Scientist: The target is an acyl carrier protein from Streptomycetaceae, with this sequence: MTEHPTTTAGLTPDVEDLLVRELRVKPEALAADATLEEAGLDSLSLVELSVMLSELLDSKVSEDEIHDARTVGGLAVLVENKRRGR

The starting design is a nanobody, numbered sequentially along its chain: EVQLLESGGGLVQPGGSLRLSCAASGRIGLRLRSAWFRQAPGKERELVSEITRTGNTDYADSVKGRFTISRDNSKNTLYLQMNSLKPEDTAVYYCNANIIKRGRLGEYWGQGTLVTVSS

Backbone model:
């Protein structure tokens, strides 16, 4: 059974918690096709996200990688790739 | 195992001041969202104040202007400075924090410290 949350585009609960509680993203904005900008993440938020994700995943997650993900769904793929050691 | 440990509670007269402290066990920093909650006898636990990773603060209306939340990164300690205390501030105060450790994010609560404001 693959991950299939109601409001998340493949985000694990811990990553969703960072977005919602730390960066104050509204849960309803976490649709897979939403751009990170549409979800309410500005450039400062992406810096903060890079730091928090790097620490959470014990792996470097750069601002450029997050930017290149473009969407919440793309971010979910990035996170999963980092967990797998890519 | 991460534990949050509050201190600084006690008995104080109306108009007095107290400073509450909270630290995580070990060498773990309180670098993410952290907060103080309180629960008076017979009432629901309520948010008193919170501080974000970037240092933005927010306060319940009932304490605004009298209480100050802060964090000392060098001591890994969360504080609540409580001034102009009133009997209605009597409650058990709880530390609450998000902590990442070795790839895991958790929400943690302290055991609470009692503050009694009474003449």
């Amino acid at each position: 059974m693959t991950e299939h949350p109601t409001t998340t585009a493949g985000l694990t609960p811990d990553v969703e918690d960072l977005l919602v509680r730390e960066l104050r993203v509204k849960p309803e904005a976490l649709a897979a096709d939403a751009t990170l900008e549409e979800a309410g993440l500005d450039s400062l938020s992406l810096v903060e996200l890079s730091v928090m994700l790097s620490e959470l995943l014990d792996s470097k997650v750069s601002e450029d990688e997050i930017h290149d993900a473009r969407t919440v769904g793309g971010l979910a793929v990035l996170v999963e790739n980092k967990r797998r050691g890519r | 195992e991460v534990q949050l440990l509050e201190s600084g509670g006690g008995l104080v007269q109306p108009g007095g001041s107290l400073r509450l402290s909270c630290a995580a066990s070990g060498r773990i920093g309180l670098r993410l969202r952290s907060a103080w909650f309180r629960q008076a006898p017979g009432k629901e636990r309520e948010l008193v104040s919170e501080i974000t990773r970037t240092g933005n603060t927010d306060y319940a209306d009932s304490v605004k202007g009298r209480f100050t939340i802060s964090r000392d990164n060098s001591k890994n300690t969360l504080y609540l400075q409580m001034n102009s205390l009133k009997p209605e501030d009597t409650a058990v105060y709880y530390c609450n924090a998000n902590i990442i450790k070795r790839g895991r994010l958790g929400e943690y609560w302290g055991q609470g410290t009692l503050v009694t404001v009474s003449s």

How does it sit on the target?

Colleague: The model cannot place it with any confidence. None of these binders has been made or assayed, so every structure and outcome here is computed.

Scientist: What does Thr54→Phe + Asp58→Asn + Asn98→Arg do, across the binder's CDR2 and CDR3?

Colleague: The old residues have no known partners. This mutant is less likely to bind than the start, by the model. It has no dependable pose either, so contacts cannot say why.

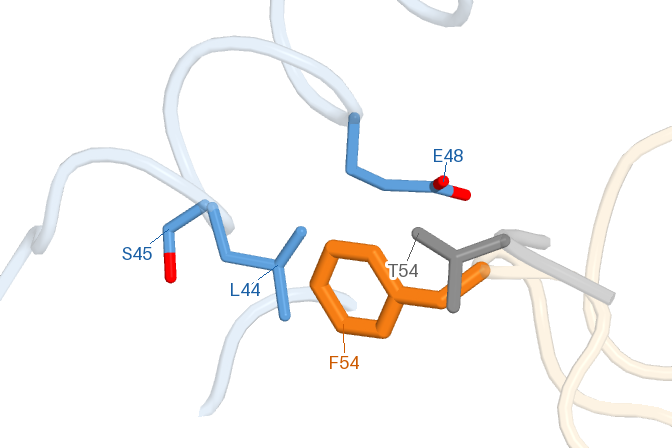
Thr54→Phe near target Leu44, Ser45 and Glu48, with the old side chain gray, the new one orange and target residues blue. Each close-up shows one of several predicted models, with close polar atoms joined by dashes; the text follows the consensus of the predictions, so the two can differ.

Scientist: And Arg53→Lys, in CDR2?

Colleague: That keeps the positive charge on a residue with no assigned contacts. It comes out behind in the prediction, and the binder is still unplaced.

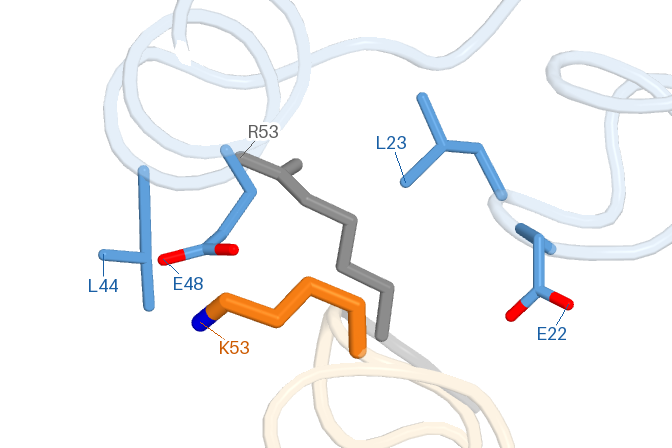
Arg53→Lys with target Glu22, Leu23, Leu44 and Glu48.

Scientist: What about Leu32→Arg + Arg104→Asn + Glu107→Ser?

Colleague: These add a charge to CDR1 and remove charges from CDR3, all at positions with unknown partners. The calculation disfavors the mutant. No clear pose emerges, and the changes cannot be judged separately.

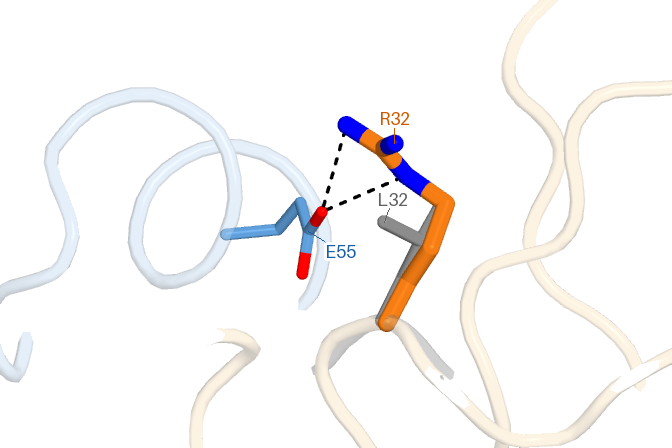
Leu32→Arg with target Glu55.

Scientist: How does Ile28→Thr fare?

Colleague: A hydrophobic CDR1 residue, with no established contact, becomes smaller and polar. By the model, binding is less likely, with no reliable interface to explain it.

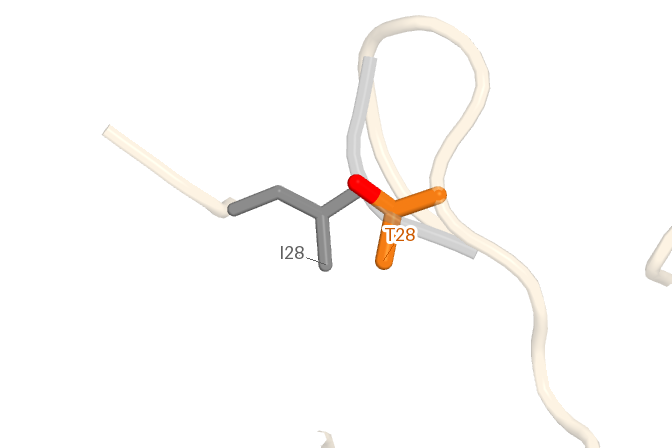
Ile28→Thr, with no target residue close enough to draw.

Scientist: Suppose we take Leu32→Met + Arg33→Leu + Arg53→His.

Colleague: CDR1 and CDR2 each give up an arginine, and what the old residues touch is unknown. The prediction puts this behind the start, and its position on the target stays uncertain.

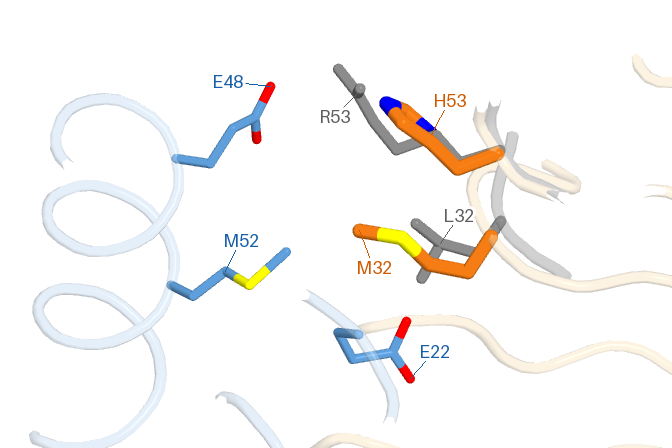
Arg53→His and Leu32→Met with target Glu22, Glu48 and Met52.

Scientist: What does Arg31→Lys give?

Colleague: Arg31, in CDR1, has no identifiable partner, and lysine preserves its charge. The change is disfavored by the calculation, again without a trustworthy pose.

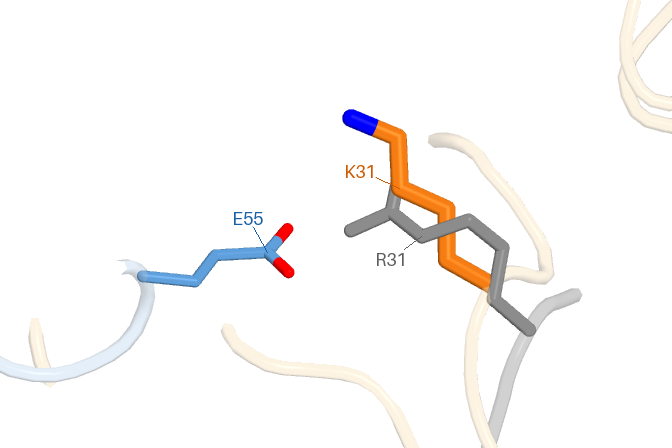
Arg31→Lys with target Glu55.

Scientist: And Arg53→Leu?

Colleague: This trades the unplaced CDR2 arginine for a hydrophobic side chain. The mutant comes out behind in the prediction. It finds no convincing site, so the start remains the reference.

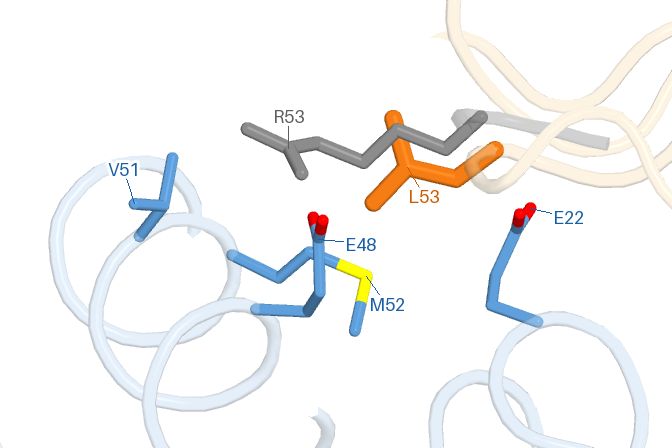
Arg53→Leu with target Glu22, Glu48, Val51 and Met52.

Scientist: What happens with Arg33→Thr + Thr54→Phe + Asn98→Arg?

Colleague: That is a change in each CDR, at residues without defined contacts. The mutant is far more likely to bind, by the model, and becomes the reference.

It settles against a largely helical face of the target. Binder Thr33 hydrogen-bonds to target Glu22, including through the backbone, and Phe54 rests on target Leu44 and Glu48. Binder Arg98 forms salt bridges with target Asp17 and Glu22 while lying against Arg21, despite their like charges.

Scientist: Can we credit any single change?

Colleague: No. Phe54 and Arg98 appeared earlier, alongside Asp58→Asn, without a pose, so the combination seems to matter. Perhaps shortening residue 33 lets Arg98 reach the acidic patch.

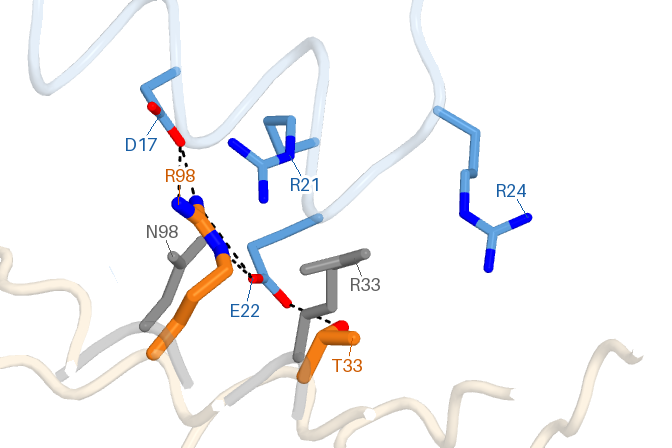
Asn98→Arg and Arg33→Thr with target Asp17, Arg21, Glu22 and Arg24.

Scientist: On that reference, what does Ile100→Val do?

Colleague: Ile100, in CDR3, sits against target Leu18, Met52, Glu55 and Leu56. The calculation disfavors the change. Valine reaches only Glu55 and Leu56, while binder Leu105 leaves target Leu18 and binder Glu107 loses its salt bridge to target Arg21. The shorter side chain probably underfills the hydrophobic patch, loosening the loop.

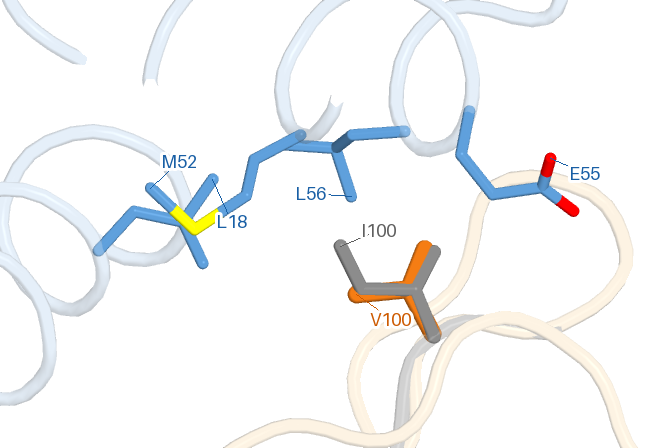
Ile100→Val with target Leu18, Met52, Glu55 and Leu56.

Scientist: What about Leu32→Trp?

Colleague: Leu32, in CDR1, lies against target Glu22 and Met52. The mutant comes out far behind in the prediction. Tryptophan keeps those partners, adds Leu18 and Leu56, and hydrogen-bonds to Glu55, but the pose shifts. Binder Leu30 lifts off target Val51 and Met52, binder Glu50 switches from target Arg24 to Arg21, and binder Arg53 picks up Met52 and Glu55. The ring seems to win its contacts by displacing the rest of the interface.

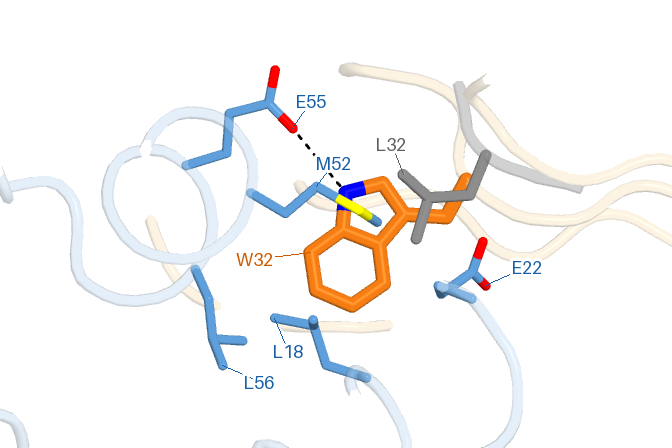
Leu32→Trp with target Leu18, Glu22, Met52, Glu55 and Leu56.

Scientist: And Leu32→Trp + Ile100→Leu + Arg104→Tyr?

Colleague: Leu32 and Ile100 share target Met52, while Arg104 only grazes target Leu56. By the model, this is much less likely to bind. Trp32 spreads over Leu18, Glu22, Met52 and Glu55, Leu100 misses Leu18 and Met52, and Tyr104 finds no lasting partner. The pose moves again and binder Leu30 loses its packing. That resembles tryptophan alone, though the other changes may contribute.

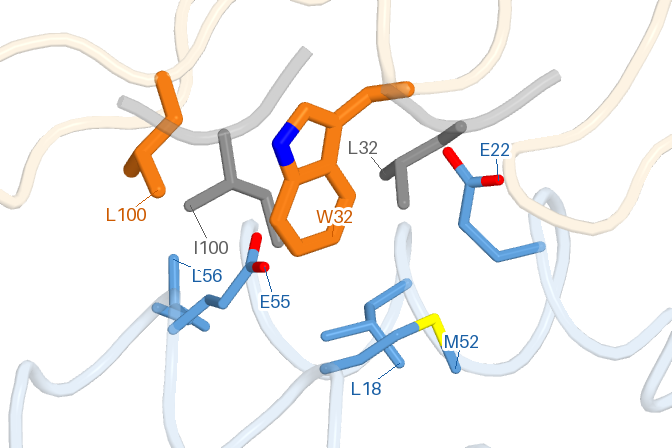
Leu32→Trp and Ile100→Leu with target Leu18, Glu22, Met52, Glu55 and Leu56.

Scientist: How does Leu105→Thr fare?

Colleague: Leu105, in CDR3, covers target Asp17 and Leu18. The prediction puts the mutant behind the reference. Threonine merely brushes target Leu56, and the bridge from binder Glu107 to target Arg21 disappears. A short, polar side chain probably cannot cover Leu18 as leucine does.

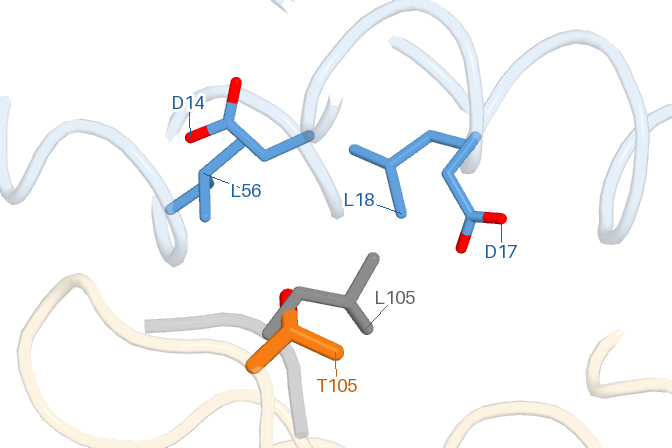
Leu105→Thr with target Asp14, Asp17, Leu18 and Leu56.

Scientist: What about Leu32→Ile + Thr33→Asp + Arg98→Ser?

Colleague: All three binder residues meet target Glu22, through packing, hydrogen bonds and a salt bridge respectively. The calculation strongly disfavors the mutant, and the model can no longer place it. Removing a positive charge and adding a negative one beside Glu22 plausibly causes repulsion, but no change is isolated.

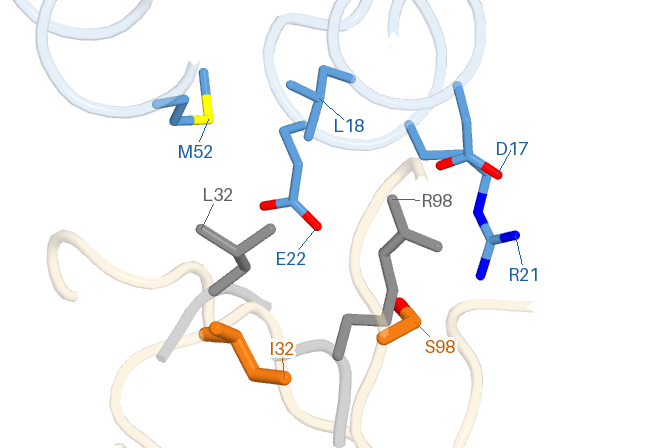
Arg98→Ser and Leu32→Ile, overlaid on the reference pose, with target Asp17, Leu18, Arg21, Glu22 and Met52.

Scientist: And Arg31→Ile + Thr33→Leu + Arg98→Asn?

Colleague: Arg31 has no steady partner, Thr33 bonds to target Glu22, and Arg98 bridges Asp17 and Glu22. This mutant is less likely to bind, by the model. Ile31 stays free, Leu33 keeps the backbone bond and leans on target Arg21, and Asn98 just skims Arg21. Binder Ile100 also slips off Leu18 and Met52. The lost polar contacts probably cost something, although a pose survives without Arg98.

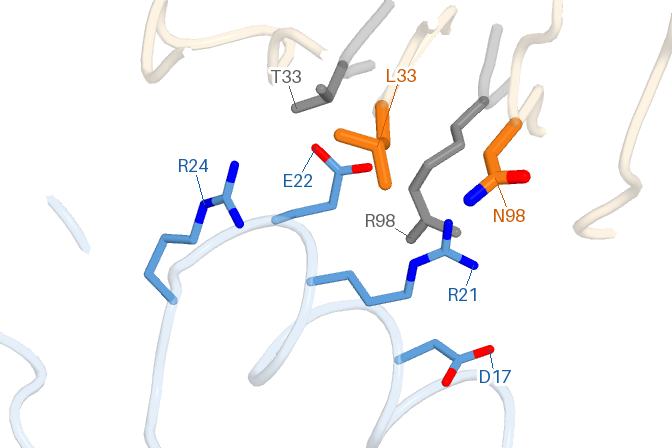
Arg98→Asn and Thr33→Leu with target Asp17, Arg21, Glu22 and Arg24.

Scientist: What does Gly103→Ser do?

Colleague: Gly103, in CDR3, lightly touches target Glu55 and Leu56. The change comes out far behind in the prediction. Serine also grazes target Leu57 and Asp58. Binder Arg53 and Phe54 gain packing, but Leu30 loses Val51, Met52 and Glu55. Serine's own contacts don't explain so large a drop; the loop may need a backbone shape that glycine adopts more easily.

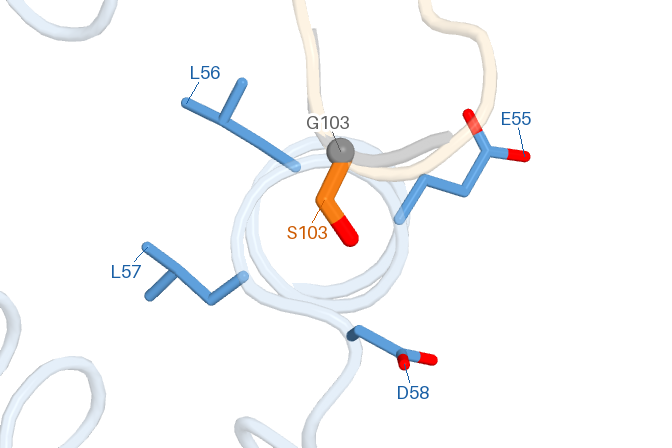
Gly103→Ser with target Glu55, Leu56, Leu57 and Asp58.

Scientist: Suppose we take Leu30→Val + Asp58→Tyr + Ile100→Val.

Colleague: Binder Leu30 lies on target Val51, Met52 and Glu55, binder Asp58 scarcely reaches target Arg24, and Ile100 spans the patch from Leu18 to Leu56. The mutant is heavily disfavored by the calculation. Both valines fall short of Met52, Val100 also misses Leu18, and Tyr58 has no stable contact. Binder Arg102 and Gly103 gain backbone hydrogen bonds around target Glu55, which apparently don't make up for the lost packing. The drop exceeds that for Ile100→Val alone, so the other changes probably add to it.

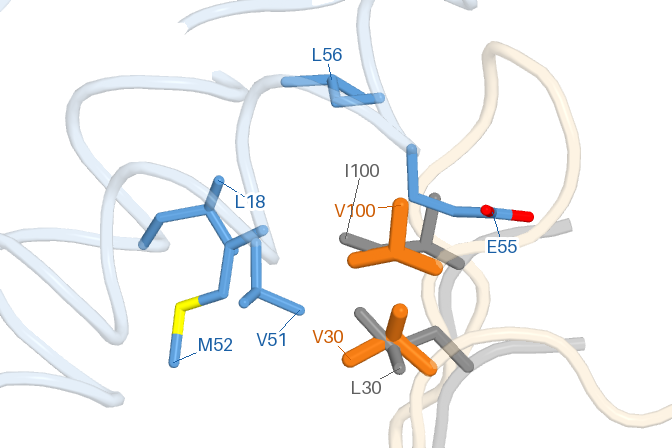
Ile100→Val and Leu30→Val with target Leu18, Val51, Met52, Glu55 and Leu56.

Scientist: And Leu105→Trp?

Colleague: This enlarges the residue covering target Asp17 and Leu18. By the model, binding becomes much less likely. Tryptophan keeps both partners, but binder Ile100 loses Leu18 and Met52, and Glu107 loses Arg21. The ring may push CDR3 out of position. Taken with threonine, that suggests leucine's size suits this spot.

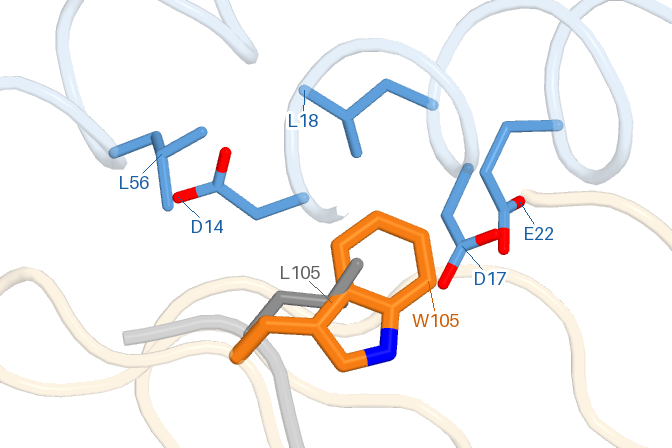
Leu105→Trp with target Asp14, Asp17, Leu18, Glu22 and Leu56.

Scientist: What does Arg53→Leu do on this reference?

Colleague: Here binder Arg53 forms a salt bridge with target Glu48. The mutant comes out ahead in the prediction and becomes the reference. Leucine gives up the bridge and settles on target Val51, while binder Phe54 gains Val47. An exposed salt bridge competes with water, so covering these valines may be worth more. The same change was disfavored in the starting design, perhaps because no settled pose held it against them.

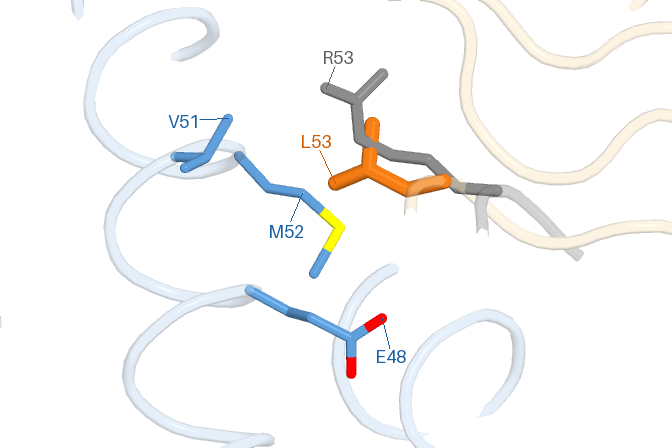
Arg53→Leu with target Glu48, Val51 and Met52.

Scientist: Which design is best overall?

Colleague: The one carrying Arg33→Thr + Arg53→Leu + Thr54→Phe + Asn98→Arg: EVQLLESGGGLVQPGGSLRLSCAASGRIGLRLTSAWFRQAPGKERELVSEITLFGNTDYADSVKGRFTISRDNSKNTLYLQMNSLKPEDTAVYYCNARIIKRGRLGEYWGQGTLVTVSS

The calculation favors it over the start by a wide margin, though confidence in its interface is only moderate.

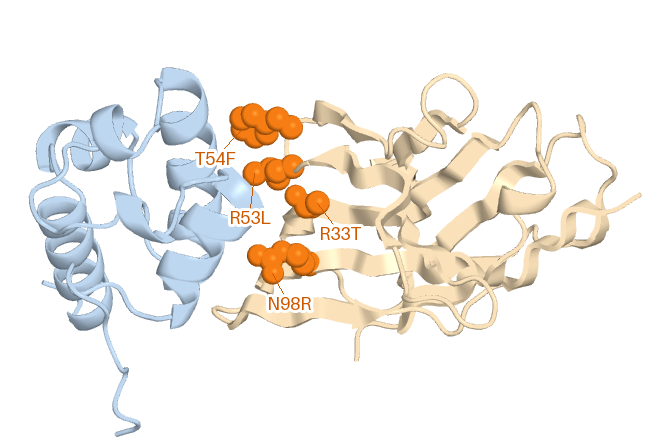
The whole final complex, with the target pale blue, the binder pale orange and the side chains that differ from the start as orange spheres.

Scientist: So what does this target want from a binder?

Colleague: The predictions favor well-fitted hydrophobic side chains over the target's Leu18, Val47, Val51, Met52 and Leu56. Binder Leu30, Leu32, Ile100 and Leu105 supply medium-sized aliphatic groups, while Leu53 and the aromatic Phe54 cover the valines.

Beside that patch, they favor complementary polar groups. Binder Thr33 offers hydrogen bonds to target Glu22, and Arg98 a positive charge to Asp17 and Glu22. Binder Glu50 and Glu107 pair with target Arg24 and Arg21 respectively.

They argue against tryptophan at binder positions 32 and 105, shorter side chains at 100 and 105, and serine in place of Gly103. Less certainly, since those changes came in groups, they discourage shortening Leu30, removing Arg98 or putting an acid at 33. Added contacts are not predicted to help when they dislodge the packing around target Met52.